How do you grip a surface where a few greasy side chains sit among lysines, arginines and aspartates? A binder has to cover the nonpolar part while leaving each nearby charge with either water or a partner. That is the problem posed by a mostly helical site on our target, a lysozyme inhibitor LprI N-terminal domain-containing protein.

Here is the target: MKTIIHTSTLFFSCLFSLAFATASHAASFNCAAAKTVTEHTICDTRSLNDADVKMATTYNIVRHLVPMGTRSIIQDQQIKWLKLRDDCRDSVSCLTDVYKMQQQRLDKYMSRIYQQGPF

And here is our starting nanobody: QVQLVESGGGLVQAGGSLRLSCAASGFNLGISITGWYRQAPGKQRELVAAITSEGITIYADFVEGRFTISRGNAKNTVYLQMNSLSVEDTAVYYCATNVRNRGGGASEYWGQGTQVTVSS

A model of the two together, with the target as the first chain:
Amino acid sequence: MKTIIHTSTLFFSCLFSLAFATASHAASFNCAAAKTVTEHTICDTRSLNDADVKMATTYNIVRHLVPMGTRSIIQDQQIKWLKLRDDCRDSVSCLTDVYKMQQQRLDKYMSRIYQQGPF
Amino acid sequence: QVQLVESGGGLVQAGGSLRLSCAASGFNLGISITGWYRQAPGKQRELVAAITSEGITIYADFVEGRFTISRGNAKNTVYLQMNSLSVEDTAVYYCATNVRNRGGGASEYWGQGTQVTVSS
């Protein structure tokens, strides 16, 4: 029994409810510093948090591996996409769709990187 | 009260063009995000293009420069110009918008869809 918040048999919960995921759910921004309704929605929705982590990870890989001209295009695309995302407000369905679209666009650049060989 | 009505679909030969329209009533498209979606038989609905409240446009990767989304504010209408169509573009096309509500969030609205059929 790892957690010291487990009392003998006093609480069946064993305070395992303290297995809350950390407040840092989204990789593209710090959820503890979330400011907009959209950021709060992403942080509070597990599937959107997961999508944001995947998207941010792919974005950082891609922009560090492509040539400077392509990097500028991808960075401009990301800035535009963030504005699109924020216009979804708190709509989980809108956010799901825009994250899927952005992931597909980034995955296309990942495909090109694989074709160019080792990095 | 909010209504979206798509039009402009139809049958077109591969390589041809269509212009879809999404006319809105009950709200101003200039203050919402509007997207064109498509759904082919047996497939999940997918986002094709979107235009933000500020007029920024974003496209799915499969568009490959063939489609253009635009907004006519005077007519409260969003358009999808579709060029160089191929059989893979055959689907029902829907417009959808997220209208800011008084709680600071948004309410989602959909049109009924317009069929696009591309023949070889």

Every structure and outcome I describe is computed, and none is measured at the bench. Numbering runs sequentially along each chain, without an antibody scheme.

At the start, the binder's Ile33, Thr52 and Ile58 gather around target Leu84, its framework meets target Asp97 and Met101, and CDR3 follows the target loop from Arg89 to Ser91. Each design is built on, and compared with, the best so far, which I call the baseline.

We begin with p.Ile56Glu in CDR2, predicted to bind about as well as the baseline. Isoleucine lies against target Lys80 and Lys83, while glutamate forms a salt bridge with Lys83. Elsewhere, one hydrogen bond appears and another goes. It looks like an even trade, and we keep isoleucine.

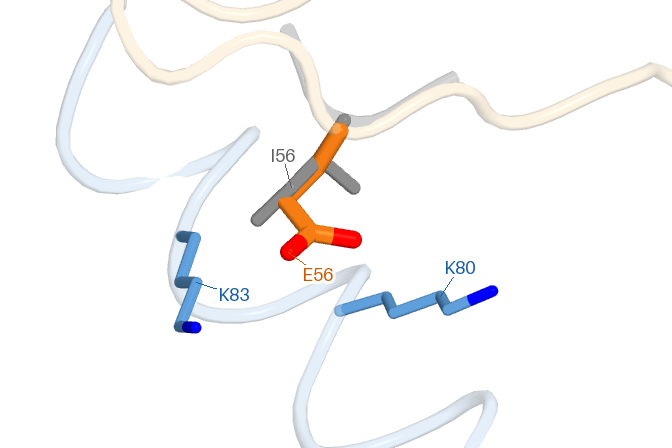
Here is p.Ile56Glu beside target Lys80 and Lys83, with the old side chain gray, the new one orange and target residues blue. These views use one predicted model apiece and draw its polar contacts as dashes; some don't hold up in repeat predictions, and the text doesn't count them.

With p.Arg100Ala + p.Gly105Glu on the binder, predicted affinity decreases. Alanine still touches target Arg89 and removes a like-charge pairing, but binder Ala106 loses its packing there. Glu105 only grazes target Asp90, and placing two acids together may be costly.

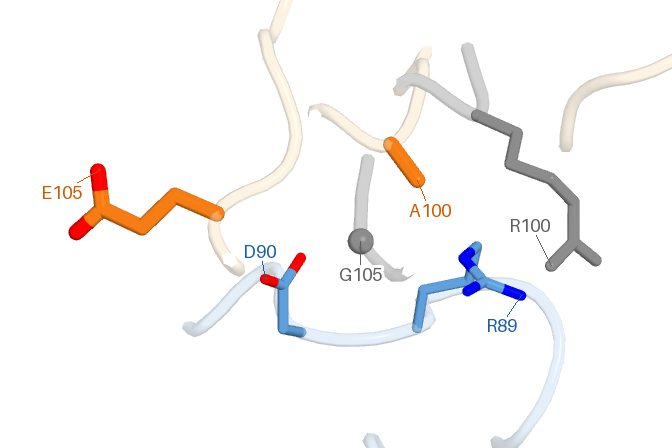
This is p.Arg100Ala + p.Gly105Glu with target Arg89 and Asp90.

The p.Asn98Pro design's affinity is estimated to be close to the baseline's. Asparagine hydrogen-bonds to target Ser91 and rests on Cys94, whereas proline only brushes them. CDR3 also loses backbone hydrogen bonds to the target loop, but new packing by binder Thr52 and Ala106 may compensate. Asparagine stays.

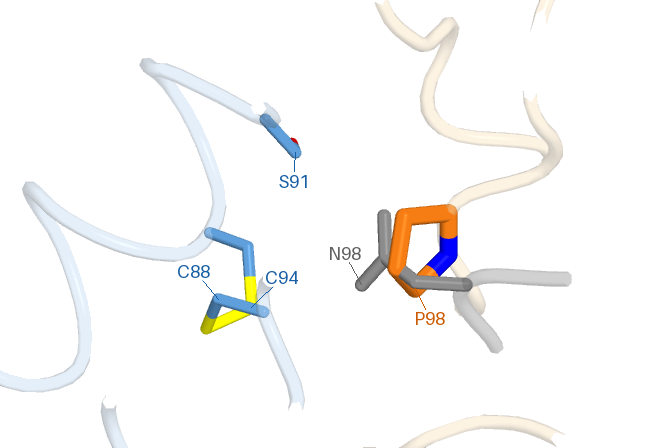
We see p.Asn98Pro near target Cys88, Ser91 and Cys94.

Next is p.Ile56Met + p.Gly105His, expected to bind more loosely than the baseline. Methionine keeps the contacts with target Lys80 and Lys83, and histidine adds a hydrogen bond to target Asp90. Binder Asn98 loses its bond to target Ser91, but these contacts don't clearly explain the decline.

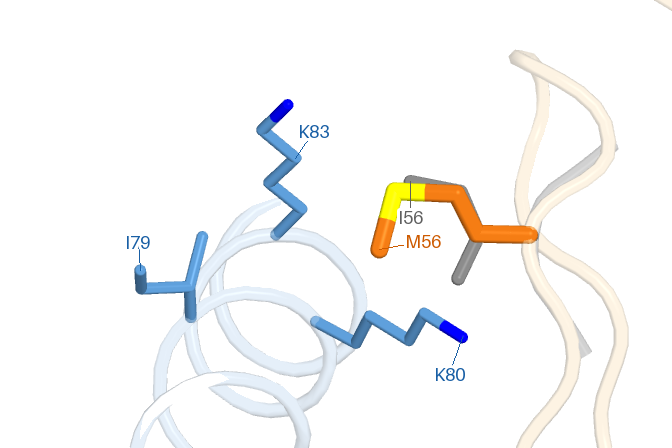
Here p.Ile56Met appears with target Ile79, Lys80 and Lys83.

With p.Ala50Trp + p.Thr52Tyr, predicted affinity falls sharply. Both original side chains are small and sit by target Leu84. The variant cannot be placed reliably, so I can only infer that there is too little room for both rings.

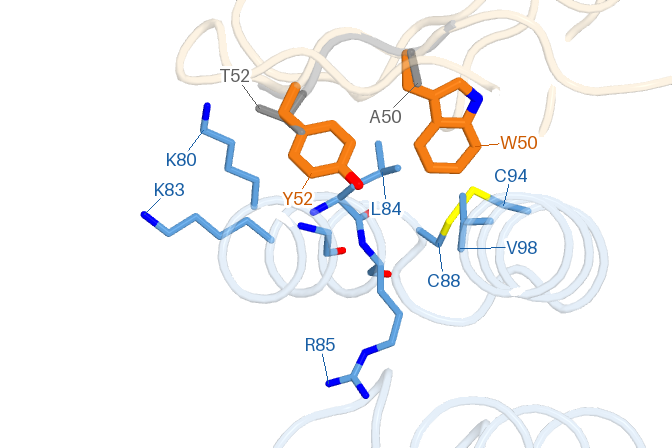
The p.Ala50Trp + p.Thr52Tyr variant is overlaid on the earlier pose, around target Trp81, Leu84 and Cys88.

For p.Tyr59Phe + p.Asn98Ser, estimated affinity is lower than the baseline's. Either ring at binder position 59 merely skims target Met101 and Arg105. The shorter serine gives up asparagine's hydrogen bond to target Ser91 and its packing against Cys94, a plausible cause that this pair doesn't isolate.

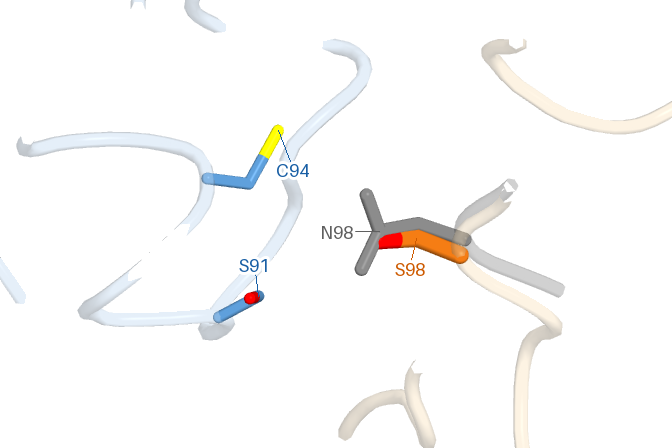
This is p.Asn98Ser beside target Ser91 and Cys94.

Now take p.Thr52Phe + p.Arg100Tyr, predicted to be far looser. Threonine's contact was with target Leu84 and arginine's with target Arg89, and no trustworthy arrangement emerges for their replacements. A ring at binder position 52 again accompanies a large loss, which suggests crowding.

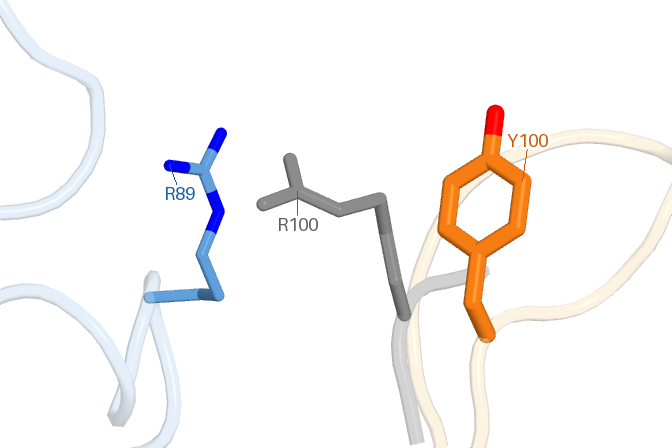
Here p.Arg100Tyr is superimposed on the earlier pose, next to target Arg89.

With p.Ile33His + p.Gly104Val, predicted affinity increases, and this becomes our baseline. In CDR1, histidine keeps isoleucine's contacts with target Leu84, Asp87 and Cys88 but lets go of Cys94. Valine loses glycine's backbone hydrogen bond to target Arg89. Elsewhere, binder Tyr59 and Asp61 engage target Arg105, while hydrogen bonds to target Asp97 and Ser91 disappear, so the nanobody may be settling differently.

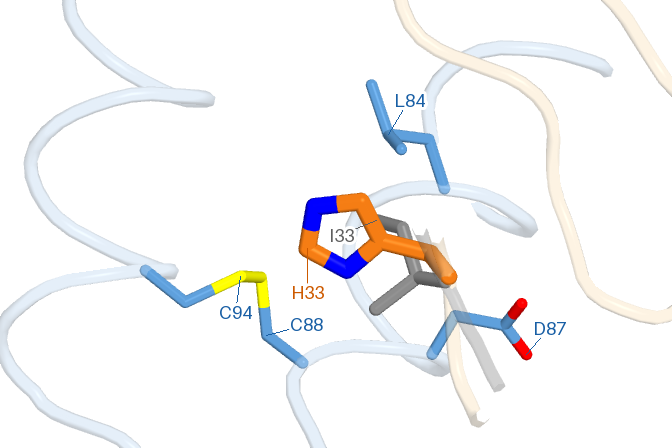
We see p.Ile33His among target Leu84, Asp87, Cys88 and Cys94.

The p.Gly105Arg design's affinity is estimated to be near that of the new baseline. Glycine hardly reaches target Asp90, and arginine makes a salt bridge with it, while binder Arg100 comes away from target Arg89. Surface salt bridges often gain little over hydration, which may apply here. We keep glycine.

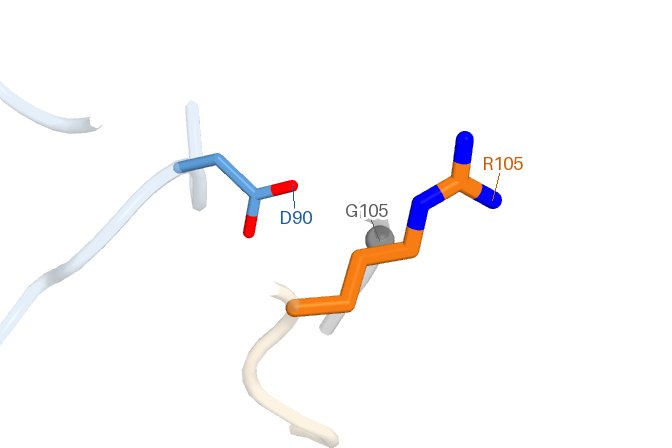
This is p.Gly105Arg with target Asp90.

Consider p.Val104Gly, predicted to bind more tightly than the baseline. Valine has no lasting contact, whereas glycine restores the backbone hydrogen bond to target Arg89, perhaps through its flexibility, although binder Arg100 loses its packing there. We carry this forward. Only His33 now differs from the start, so that substitution is favorable by itself.

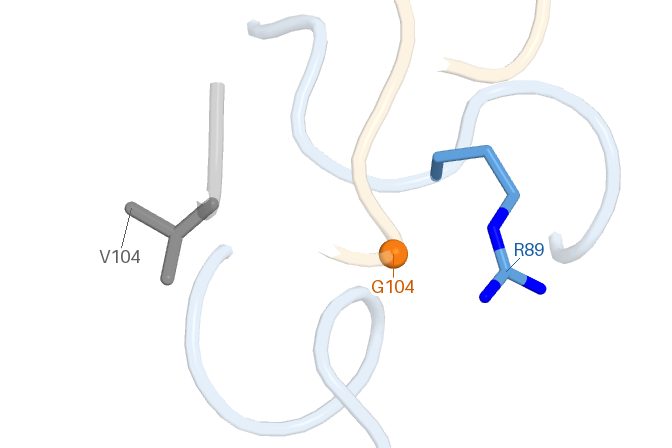
Here is p.Val104Gly near target Arg89, with the old binder overlaid on the new pose.

With p.His33Leu + p.Ile58Asn, computed affinity increases, and both substitutions join the baseline. Histidine at this stage touches target Leu84 and Asp87, and leucine adds Cys88. Ile58 lies against target Lys80, Leu84 and Met101; asparagine keeps the Leu84 contact and hydrogen-bonds to the target's Lys80 backbone and Arg105. An amide can both donate and accept, which may suit this polar rim, but either substitution could drive the gain.

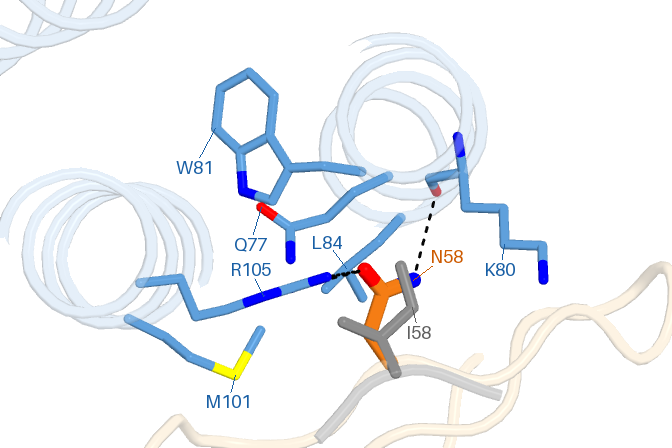
We see p.Ile58Asn with target residues including Lys80, Leu84, Met101 and Arg105.

For p.Gly105Gln + p.Glu108Leu, estimated affinity is close to the baseline's. Glutamine makes fuller contact with target Asp90, and leucine exchanges a hydrogen bond to target Ser93 for packing against Cys94. Binder Gly104 loses its bond to target Arg89. Gains and losses seem to cancel, and the baseline stands.

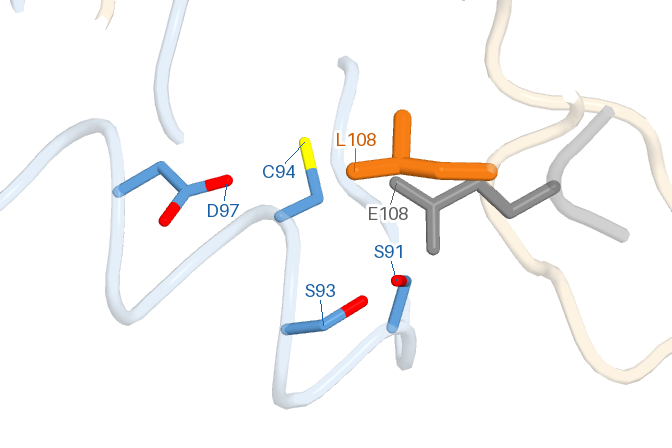
This is p.Glu108Leu near target Ser91, Ser93, Cys94 and Asp97.

Then comes p.Ala50Asp + p.Glu108His, expected to be much looser. In the baseline, alanine sits against target Leu84 and glutamate bonds to target Ser93. The variant has no dependable placement, but burying a carboxylate against leucine would plausibly be expensive.

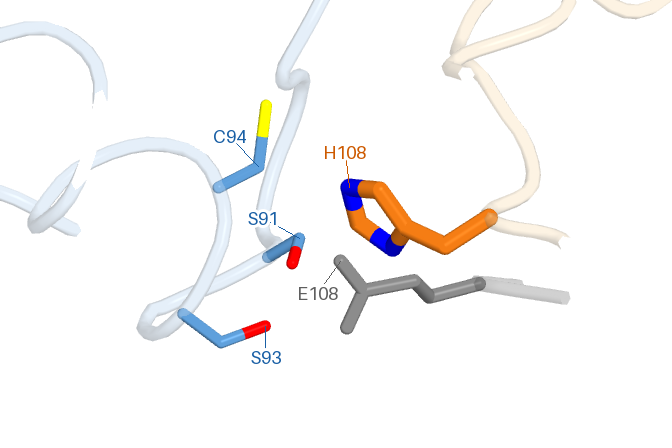
Here p.Glu108His appears with target Ser91, Ser93 and Cys94.

With p.Ala50Val + p.Asn98Ser, predicted affinity drops steeply. Valine still meets target Leu84, but serine loses asparagine's packing against target Cys94 and its hydrogen bond, now to the Cys88 backbone. Binder Ser53 loses its backbone bond to target Asp87, and other contacts shift. Valine's extra bulk may displace CDR2, though serine could share the blame.

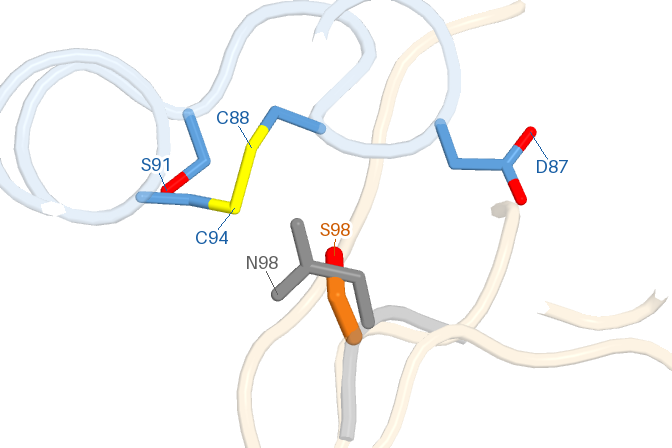
We see p.Asn98Ser among target Asp87, Cys88, Ser91 and Cys94.

The p.Asn98Glu + p.Val99Ile design's affinity is estimated to be far below the baseline's. Binder Val99 has no stable target contact, so suspicion falls on replacing Asn98 with an acid near target Asp87. Without a reliable structure, that remains a guess.

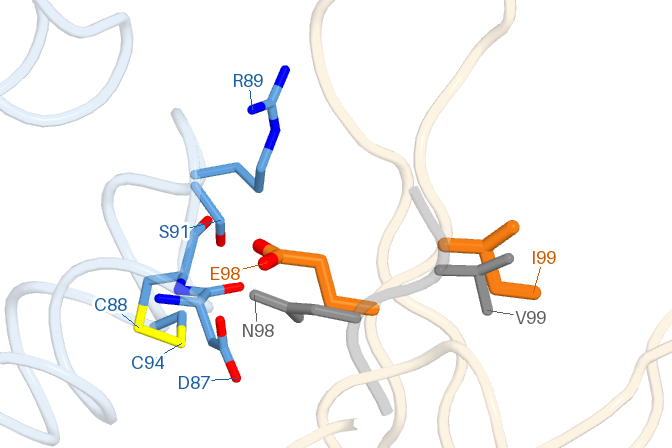
This is p.Asn98Glu + p.Val99Ile with target Asp87, Cys88, Arg89, Ser91 and Cys94.

Take p.Asn98His, predicted to be about level with the baseline. Histidine gives up the hydrogen bond to the target's Cys88 backbone but stays against Cys94, suggesting that this bond is dispensable. We keep asparagine.

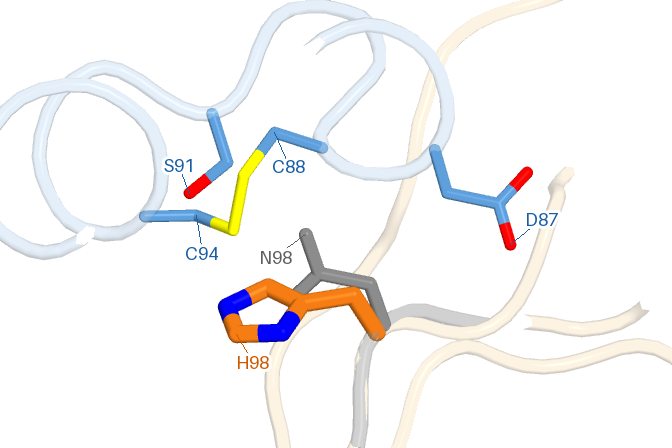
Here is p.Asn98His beside target Asp87, Cys88, Ser91 and Cys94.

The best design of the series therefore carries p.Ile33Leu + p.Ile58Asn, and it is predicted to bind far better than the start.

Its sequence is: QVQLVESGGGLVQAGGSLRLSCAASGFNLGISLTGWYRQAPGKQRELVAAITSEGITNYADFVEGRFTISRGNAKNTVYLQMNSLSVEDTAVYYCATNVRNRGGGASEYWGQGTQVTVSS

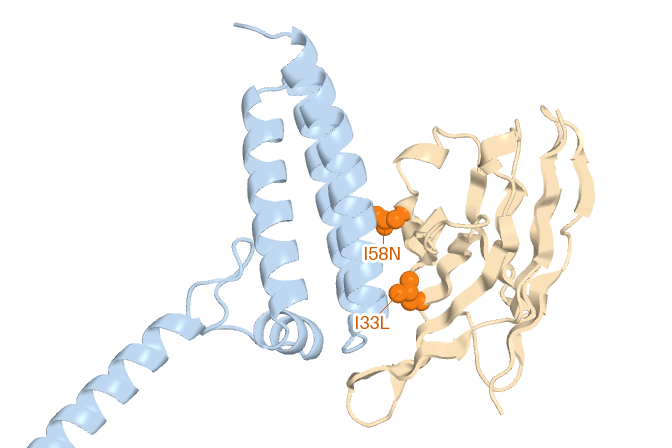
The whole complex shows the target in pale blue and the binder in pale orange, with the side chains from p.Ile33Leu + p.Ile58Asn as orange spheres.

So what does this target want? The predictions favor a close fit around target Leu84, with small residues, Ala50 and Thr52, on the binder. At binder position 33, histidine outranks isoleucine, and leucine does better still when paired with Asn58, whose amide reaches the target's Lys80 backbone and Arg105.

Around that center, they favor binder Gly104 for its backbone bond to target Arg89. The best design also pairs binder Ser53 and Arg100 with target Asp87, binder Tyr37 with target Asp97, and binder Leu47 with target Val98 and Met101.

They argue against bulk or charge at binder position 50, rings at 52, and serine or glutamate at 98, although each warning comes from paired substitutions. Position 98 tolerates proline or histidine, and extra salt bridges from binder positions 56 and 105 bring no predicted gain.